Interviewer: The target is human BTB/POZ domain-containing protein 19 (BTBD19): MEPLGLVVHGKAEPFSAALRSLVNNPRYSDVCFVVGQERQEVFAHRCLLACRCNFFQRLLGTEPGPGVPSPVVLSTVPTEAFLAVLEFLYTNSVKLYRHSVLEVLTAAVEYGLEELRELCLQFVVKVLDVDLVCEALQVAVTFGLGQLQERCVAFIEAHSQEALRTRGFLELSAAALLPLLRSDKLCVDEAELVRAARSWARVGAAVLERPVAEVAAPVVKELRLALLAPAELSALEEQNRQEPLIPVEQIVEAWKCHALRRGDEARGAPCRRRRGTLPREHHRFLDLSFK

The starting binder is a nanobody of 120 residues: EVQLVESGGGLVQAGGSLRLFCAASGFTVSDNLMAWLRQAPGKRREWVALIYNGGATDYADSVKDRFTISRDNAKNTVSLQMNSLKPEDTAIYFCAKRGYFSRWGTYDHWGQGTQVTVSS

Structure prediction before any mutation:
Amino acid sequence: MEPLGLVVHGKAEPFSAALRSLVNNPRYSDVCFVVGQERQEVFAHRCLLACRCNFFQRLLGTEPGPGVPSPVVLSTVPTEAFLAVLEFLYTNSVKLYRHSVLEVLTAAVEYGLEELRELCLQFVVKVLDVDLVCEALQVAVTFGLGQLQERCVAFIEAHSQEALRTRGFLELSAAALLPLLRSDKLCVDEAELVRAARSWARVGAAVLERPVAEVAAPVVKELRLALLAPAELSALEEQNRQEPLIPVEQIVEAWKCHALRRGDEARGAPCRRRRGTLPREHHRFLDLSFK
Amino acid sequence: EVQLVESGGGLVQAGGSLRLFCAASGFTVSDNLMAWLRQAPGKRREWVALIYNGGATDYADSVKDRFTISRDNAKNTVSLQMNSLKPEDTAIYFCAKRGYFSRWGTYDHWGQGTQVTVSS
Repeated sequence: MEPLGLVVHGKAEPFSAALRSLVNNPRYSDVCFVVGQERQEVFAHRCLLACRCNFFQRLLGTEPGPGVPSPVVLSTVPTEAFLAVLEFLYTNSVKLYRHSVLEVLTAAVEYGLEELRELCLQFVVKVLDVDLVCEALQVAVTFGLGQLQERCVAFIEAHSQEALRTRGFLELSAAALLPLLRSDKLCVDEAELVRAARSWARVGAAVLERPVAEVAAPVVKELRLALLAPAELSALEEQNRQEPLIPVEQIVEAWKCHALRRGDEARGAPCRRRRGTLPREHHRFLDLSFK
Repeated sequence: EVQLVESGGGLVQAGGSLRLFCAASGFTVSDNLMAWLRQAPGKRREWVALIYNGGATDYADSVKDRFTISRDNAKNTVSLQMNSLKPEDTAIYFCAKRGYFSRWGTYDHWGQGTQVTVSS
């Protein structure tokens, strides 16, 4: 016979609302954070943070020091995302928004909040659109979120023209751009993809104060120059003389494909058409190993 | 250099409408996330409406279905149509842009703001 006892539950919403009232509330607070680039003060309660999050347990320790405590600086997280994390830790719930969810996801990964991470991932997938997808891809690549990466790549493959024109595309790291440039499923012609890559490299060059060719070096081999018509390749050479993007050797290999009237699989140069590749007369010679 | 200039603020009765304008120079509005934010007396600056470079929009819950953000790429301007105004909408309204490689919720350039006052 089991012992007689009954677990009873109060109403969840009044309990949650009481704890929500403590988010960023100096009443009873025993820690102050300085958050983000704006250096916003955020008040919090050690016991709630430490019991709900091992990251905060380690960051804050078990007891405050004597005297006036120093604020804890968290310079990389935006204030809105940090407040969302606090609300989740205090109430086990939070409202997510398209504009901030990637920052909340980033914080959840960095703070080891597995449930919040999964909730953010579900929300990102639900609200994914042309304006969000490249930034989501960057987050996925940065943190090794393979399922999100696959969803983002598939989305970009289906909306290639629009996605390549976004600010998020121009902000991709080389590591995030490589999966896109390797895809046979992009719905964009190679001439347009070369232009997109130059735009991408120009933005990186301006921000990082580095030459365009240096920024582009990790990714340019994935451009399939053999797919360009001779007039297009000639125009690329002229543009490359004025603003170097692509090593001369790669352009030479593309000319060799034209001169020999065949793809050279032994060179490793990609000559497979993409879904969006516009036909050119010489393409009938390039794809010797498959269909 | 990057500049943002807001205009169109003023005094309006509750239930009225205003349209705010933001003239941008030194960059292209359609290449950037553009935002309207507001700061009421004694409160933090809070976002109101966002327009992404692809044209998607987001609104704060307090203004959803009453405010509409839009842009005119030919004139390089962003506007905010504010309908059914309430006294709670009284604030200084700022136009802002997000810079390249900035975190979400941060902005690298702001206008001086335009005052909107909604009387009872």

What is the site like?

Designer: It is mostly helices and loops, mixing acidic target residues such as D131, E135 and E171 with basic R98 and R167 and nonpolar V203 and V207. Numbering runs sequentially along each chain, with no antibody scheme. Every structure and binding outcome here is a computed prediction, not a measurement.

Interviewer: Is D to Y at position 58, in the binder's CDR2, deleterious to binding?

Designer: Yes, it is predicted to be, so the start remains the working design. Neither version settles into a reliable pose, so contacts cannot explain the drop.

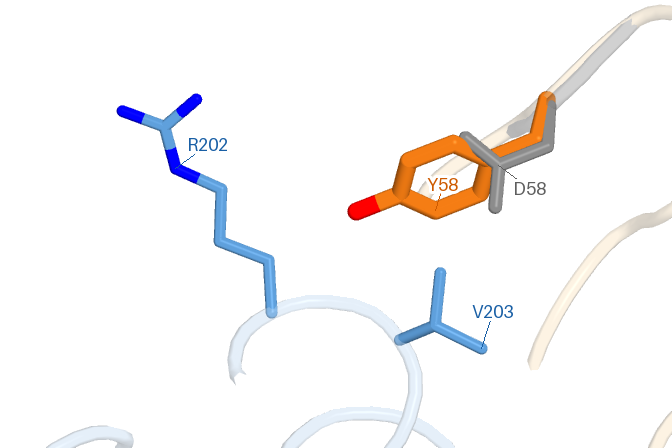
D to Y at position 58, with the old binder laid onto the new pose, the old side chain gray, the new one orange, and target R202 and V203 blue. Here and below, any dashes link polar atoms that lie close in one sampled model; the discussion ignores those that don't recur across predictions.

Interviewer: Does D to W at position 58 do anything to binding at all?

Designer: Not really, it's predicted to be neutral. The tryptophan is modelled against target T166, R167 and L170, hydrogen-bonding to the R165 backbone, yet this brings no clear gain. D58 stays.

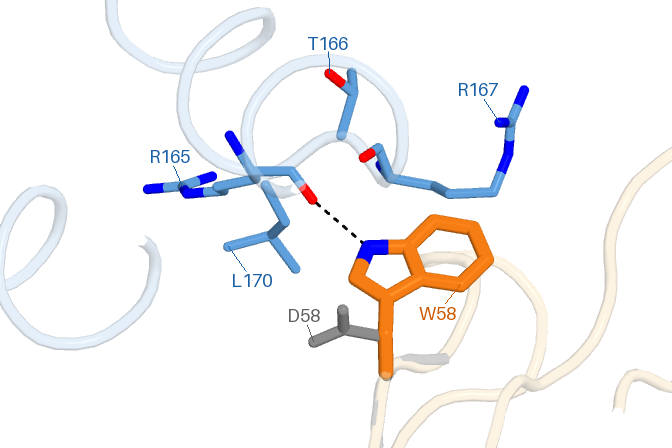
D to W at position 58, with the old binder overlaid on the new pose, and target R165, T166, R167 and L170.

Interviewer: Tell me whether A to S at position 56, also in CDR2, improves affinity.

Designer: Yes, predicted affinity improves greatly, and this mutant becomes the working design. The start has no dependable placement, whereas serine hydrogen-bonds to target R98 and D131, and its backbone also bonds to D131. A hydroxyl can both donate and accept hydrogen bonds, which probably suits these opposite charges.

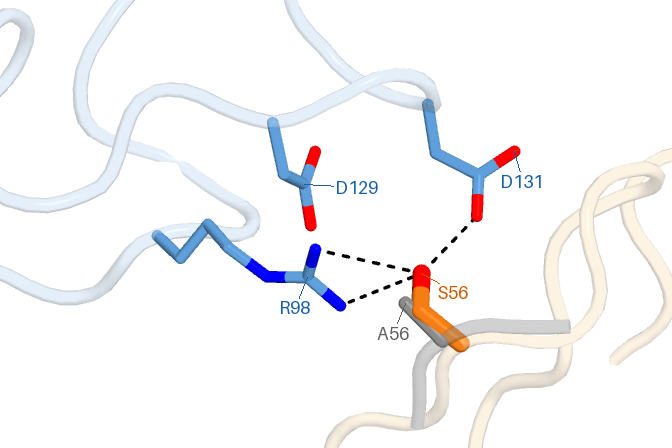
A to S at position 56, with target R98, D129 and D131.

Interviewer: Is S to L at position 56 deleterious?

Designer: Yes, severely so in the prediction, and serine stays. The bonds to target R98 and D131 give way to an uncertain pose. Leucine, like alanine, lacks a hydroxyl, which supports that group's importance.

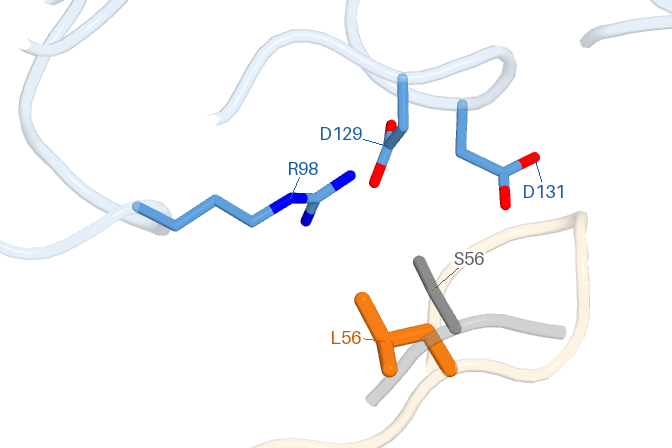
S to L at position 56, with target R98, D129 and D131.

Interviewer: Does Y to T at position 52, in CDR2, affect binding at all?

Designer: Yes, it sharply weakens predicted binding. Tyrosine rests against target R98 and D131, while the threonine mutant cannot be placed with confidence. Threonine keeps a hydroxyl but probably lacks the ring's reach and surface.

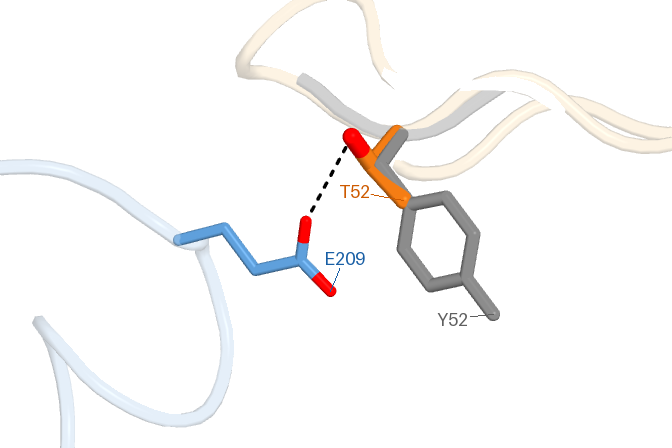
Y to T at position 52, with the old binder overlaid on the new pose, and target E209.

Interviewer: Does L to F at position 33, in CDR1, improve affinity?

Designer: No, computed affinity is about steady, so leucine stays. Leucine only grazes target R167, whereas phenylalanine lies against it. Elsewhere, binder D58 replaces binder L50 against target H99, and binder N53 and W104 each lose a contact, so the changes may cancel.

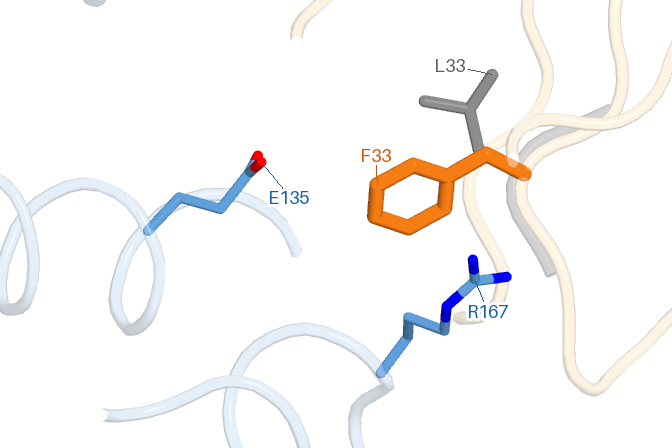
L to F at position 33, with target E135 and R167.

Interviewer: Is L to Y at position 33 deleterious?

Designer: No; it is predicted to be highly advantageous, and it joins S56 in the working design. Where leucine hardly reaches target R167, tyrosine packs against both R167 and E135 and hydrogen-bonds to E135. Phenylalanine offers the same ring without the gain, so the hydroxyl probably makes the difference.

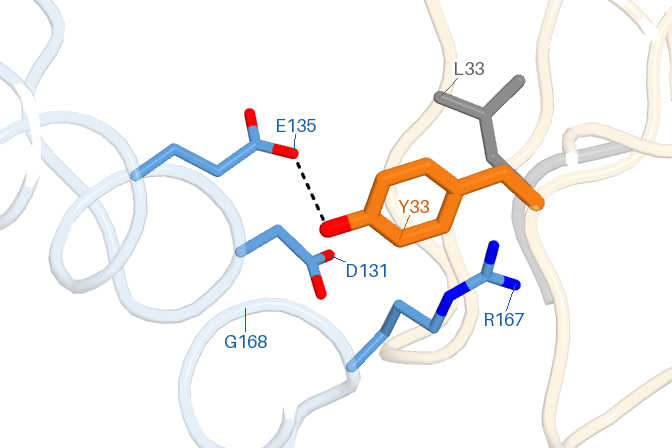
L to Y at position 33, with target D131, E135, R167 and G168.

Interviewer: Does N to Q at position 53, in CDR2, do anything to binding?

Designer: Yes, it weakens modelled binding and is dropped. Both residues touch target T166 and R167 and bond to the R167 backbone. Glutamine adds a bond to the target's R165 backbone, but binder Y33 loses its bond to target E135. The longer side chain may disturb its neighbors.

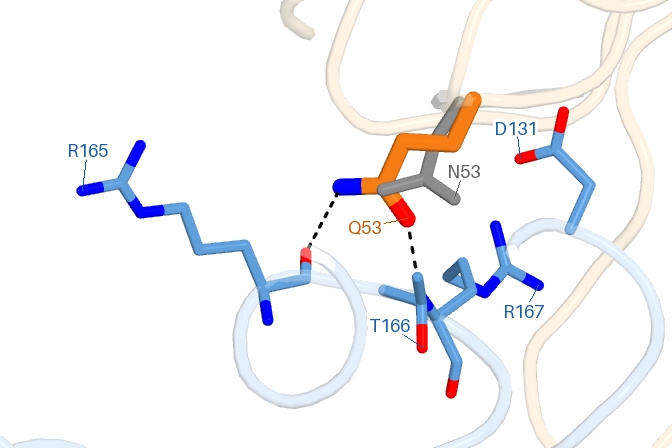
N to Q at position 53, with target D131, R165, T166 and R167.

Interviewer: Tell me whether G to Y at position 55, in CDR2, improves affinity.

Designer: No, predicted affinity drops, so glycine stays. Either residue makes only slight contact with target D131, and the contacts don't explain the loss. The loop may need a backbone shape that glycine adopts more easily.

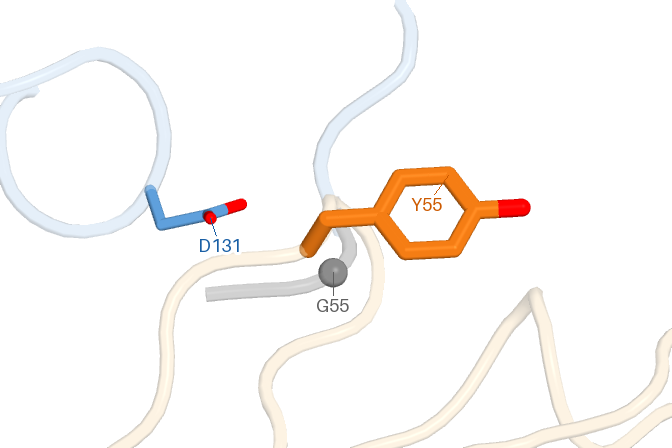
G to Y at position 55, with target D131.

Interviewer: Is N to D at position 53 deleterious?

Designer: No, it is predicted to be roughly neutral, and the working design is unchanged. Aspartate keeps the bond to the target's R167 backbone but puts a negative charge near target D131, and binder Y33 loses its bond to target E135. Gains elsewhere, including a bond from the binder's T57 backbone to target R98, may compensate.

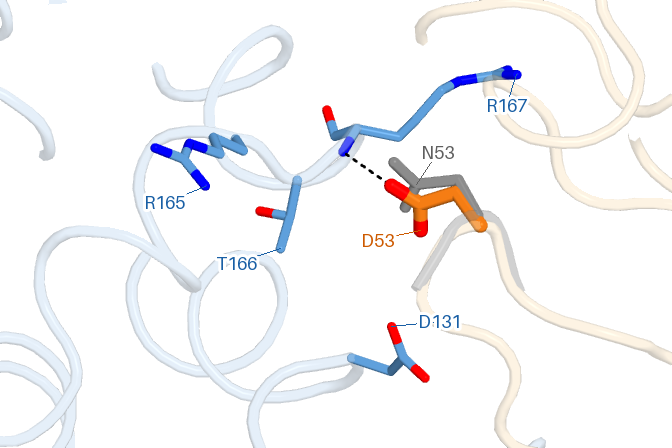
N to D at position 53, with target D131, R165, T166 and R167.

Interviewer: Does N to S at position 53 change binding at all?

Designer: Yes, it strengthens predicted binding and is carried forward. Serine gives up asparagine's packing against target T166 and R167 but still bonds to the R167 backbone. All three swaps here gain the bond from binder T57 to target R98, yet only serine also preserves the one from binder Y33 to target E135. Being small and uncharged may allow both.

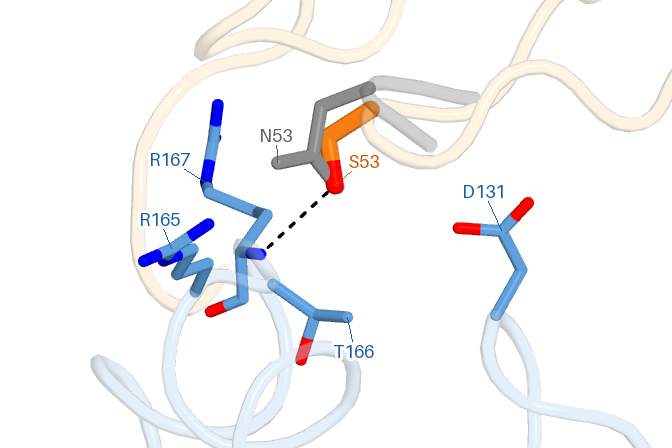
N to S at position 53, with target D131, R165, T166 and R167.

Interviewer: Does Y to W at position 33 improve affinity?

Designer: No, expected affinity drops, and tyrosine stays. Tryptophan lies against target E135 and R167 without tyrosine's hydrogen bond to E135. Binder N32 also loses its bond to target R167, and the binder's R98 comes near that like charge. Again, a ring alone seems insufficient.

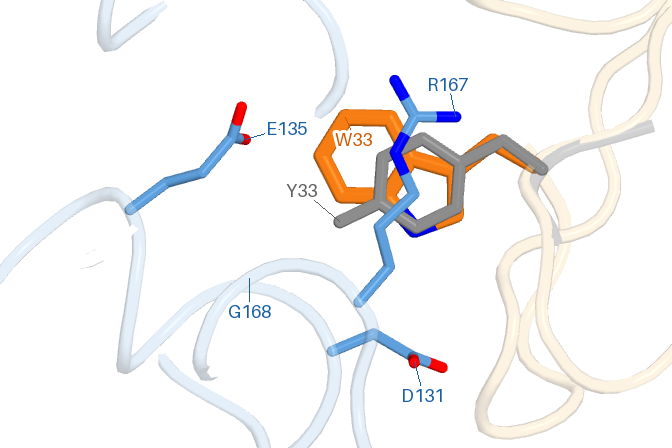
Y to W at position 33, with target D131, E135, R167 and G168.

Interviewer: Is F to K at position 101, in CDR3, deleterious?

Designer: Yes, the predicted loss is large, so phenylalanine stays. Its ring covers target E171, V203 and V207. Lysine keeps contact with E171 and V207 and adds a bond to the E171 backbone, but loses V203. A charged, flexible chain probably suits the valine patch poorly.

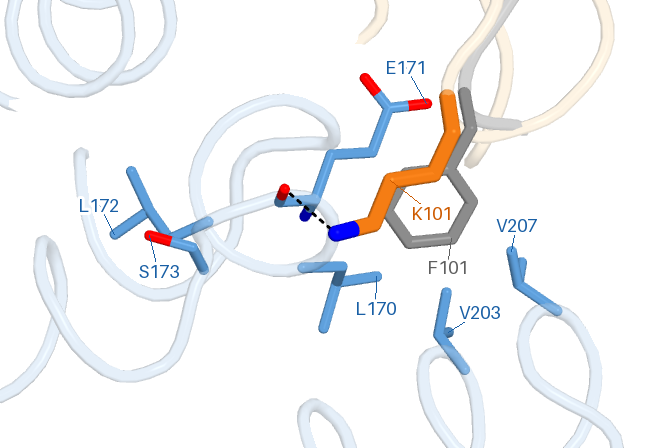
F to K at position 101, with target residues including E171, V203 and V207.

Interviewer: Does W to H at position 104, in CDR3, do anything to binding?

Designer: It probably weakens predicted binding, though that is uncertain, and the swap is not kept. Histidine retains tryptophan's hydrogen bonds to target E80 and E103, adds one to the target's H99 backbone and touches target S100. It no longer touches target P78, so the smaller ring may give up useful packing.

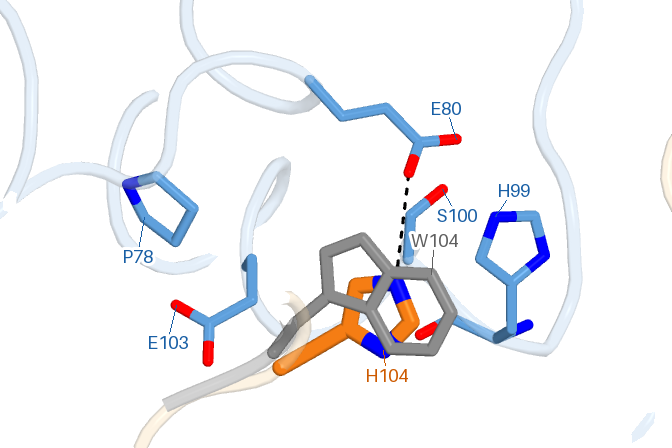
W to H at position 104, with target P78, E80, H99, S100 and E103.

Interviewer: Which design ranks best overall?

Designer: The one combining A to S at position 56, L to Y at position 33 and N to S at position 53. It has a confidently modelled interface and is predicted to bind far better than the start: EVQLVESGGGLVQAGGSLRLFCAASGFTVSDNYMAWLRQAPGKRREWVALIYSGGSTDYADSVKDRFTISRDNAKNTVSLQMNSLKPEDTAIYFCAKRGYFSRWGTYDHWGQGTQVTVSS

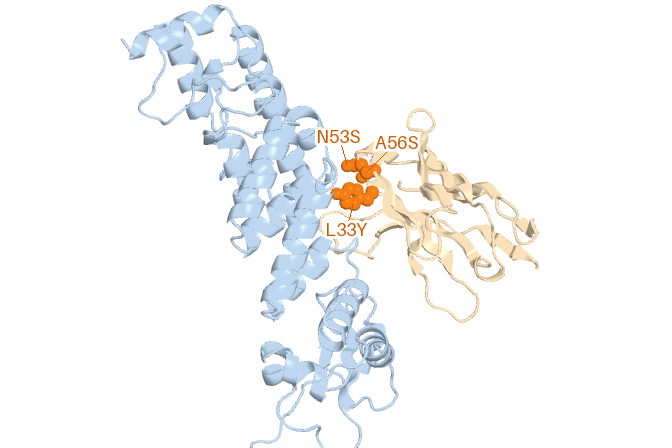
The whole final complex, with the target pale blue, the binder pale orange and the side chains that differ from the start as orange spheres.

Interviewer: What does this target want from a binder?

Designer: The predictions favor small hydroxyl side chains in CDR2, with S56 bridging target R98 and D131, and S53 meeting the target's R167 backbone. They also favor aromatics: Y33 bonding to target E135, Y52 against target R98 and D131, F101 over target V203 and V207, and probably W104 against target P78. Modelled salt bridges accompany these, including binder D58 to target R98, binder R98 to target E135 and binder R103 to target E103, though no mutant isolates their worth.

The predictions argue against extra bulk at binder positions 53 and 55, nonpolar residues at 56, losing the ring at 52 and lysine at 101. They favor a swap whose chemistry matches its partners and leaves neighboring hydrogen bonds intact over one that merely adds contacts.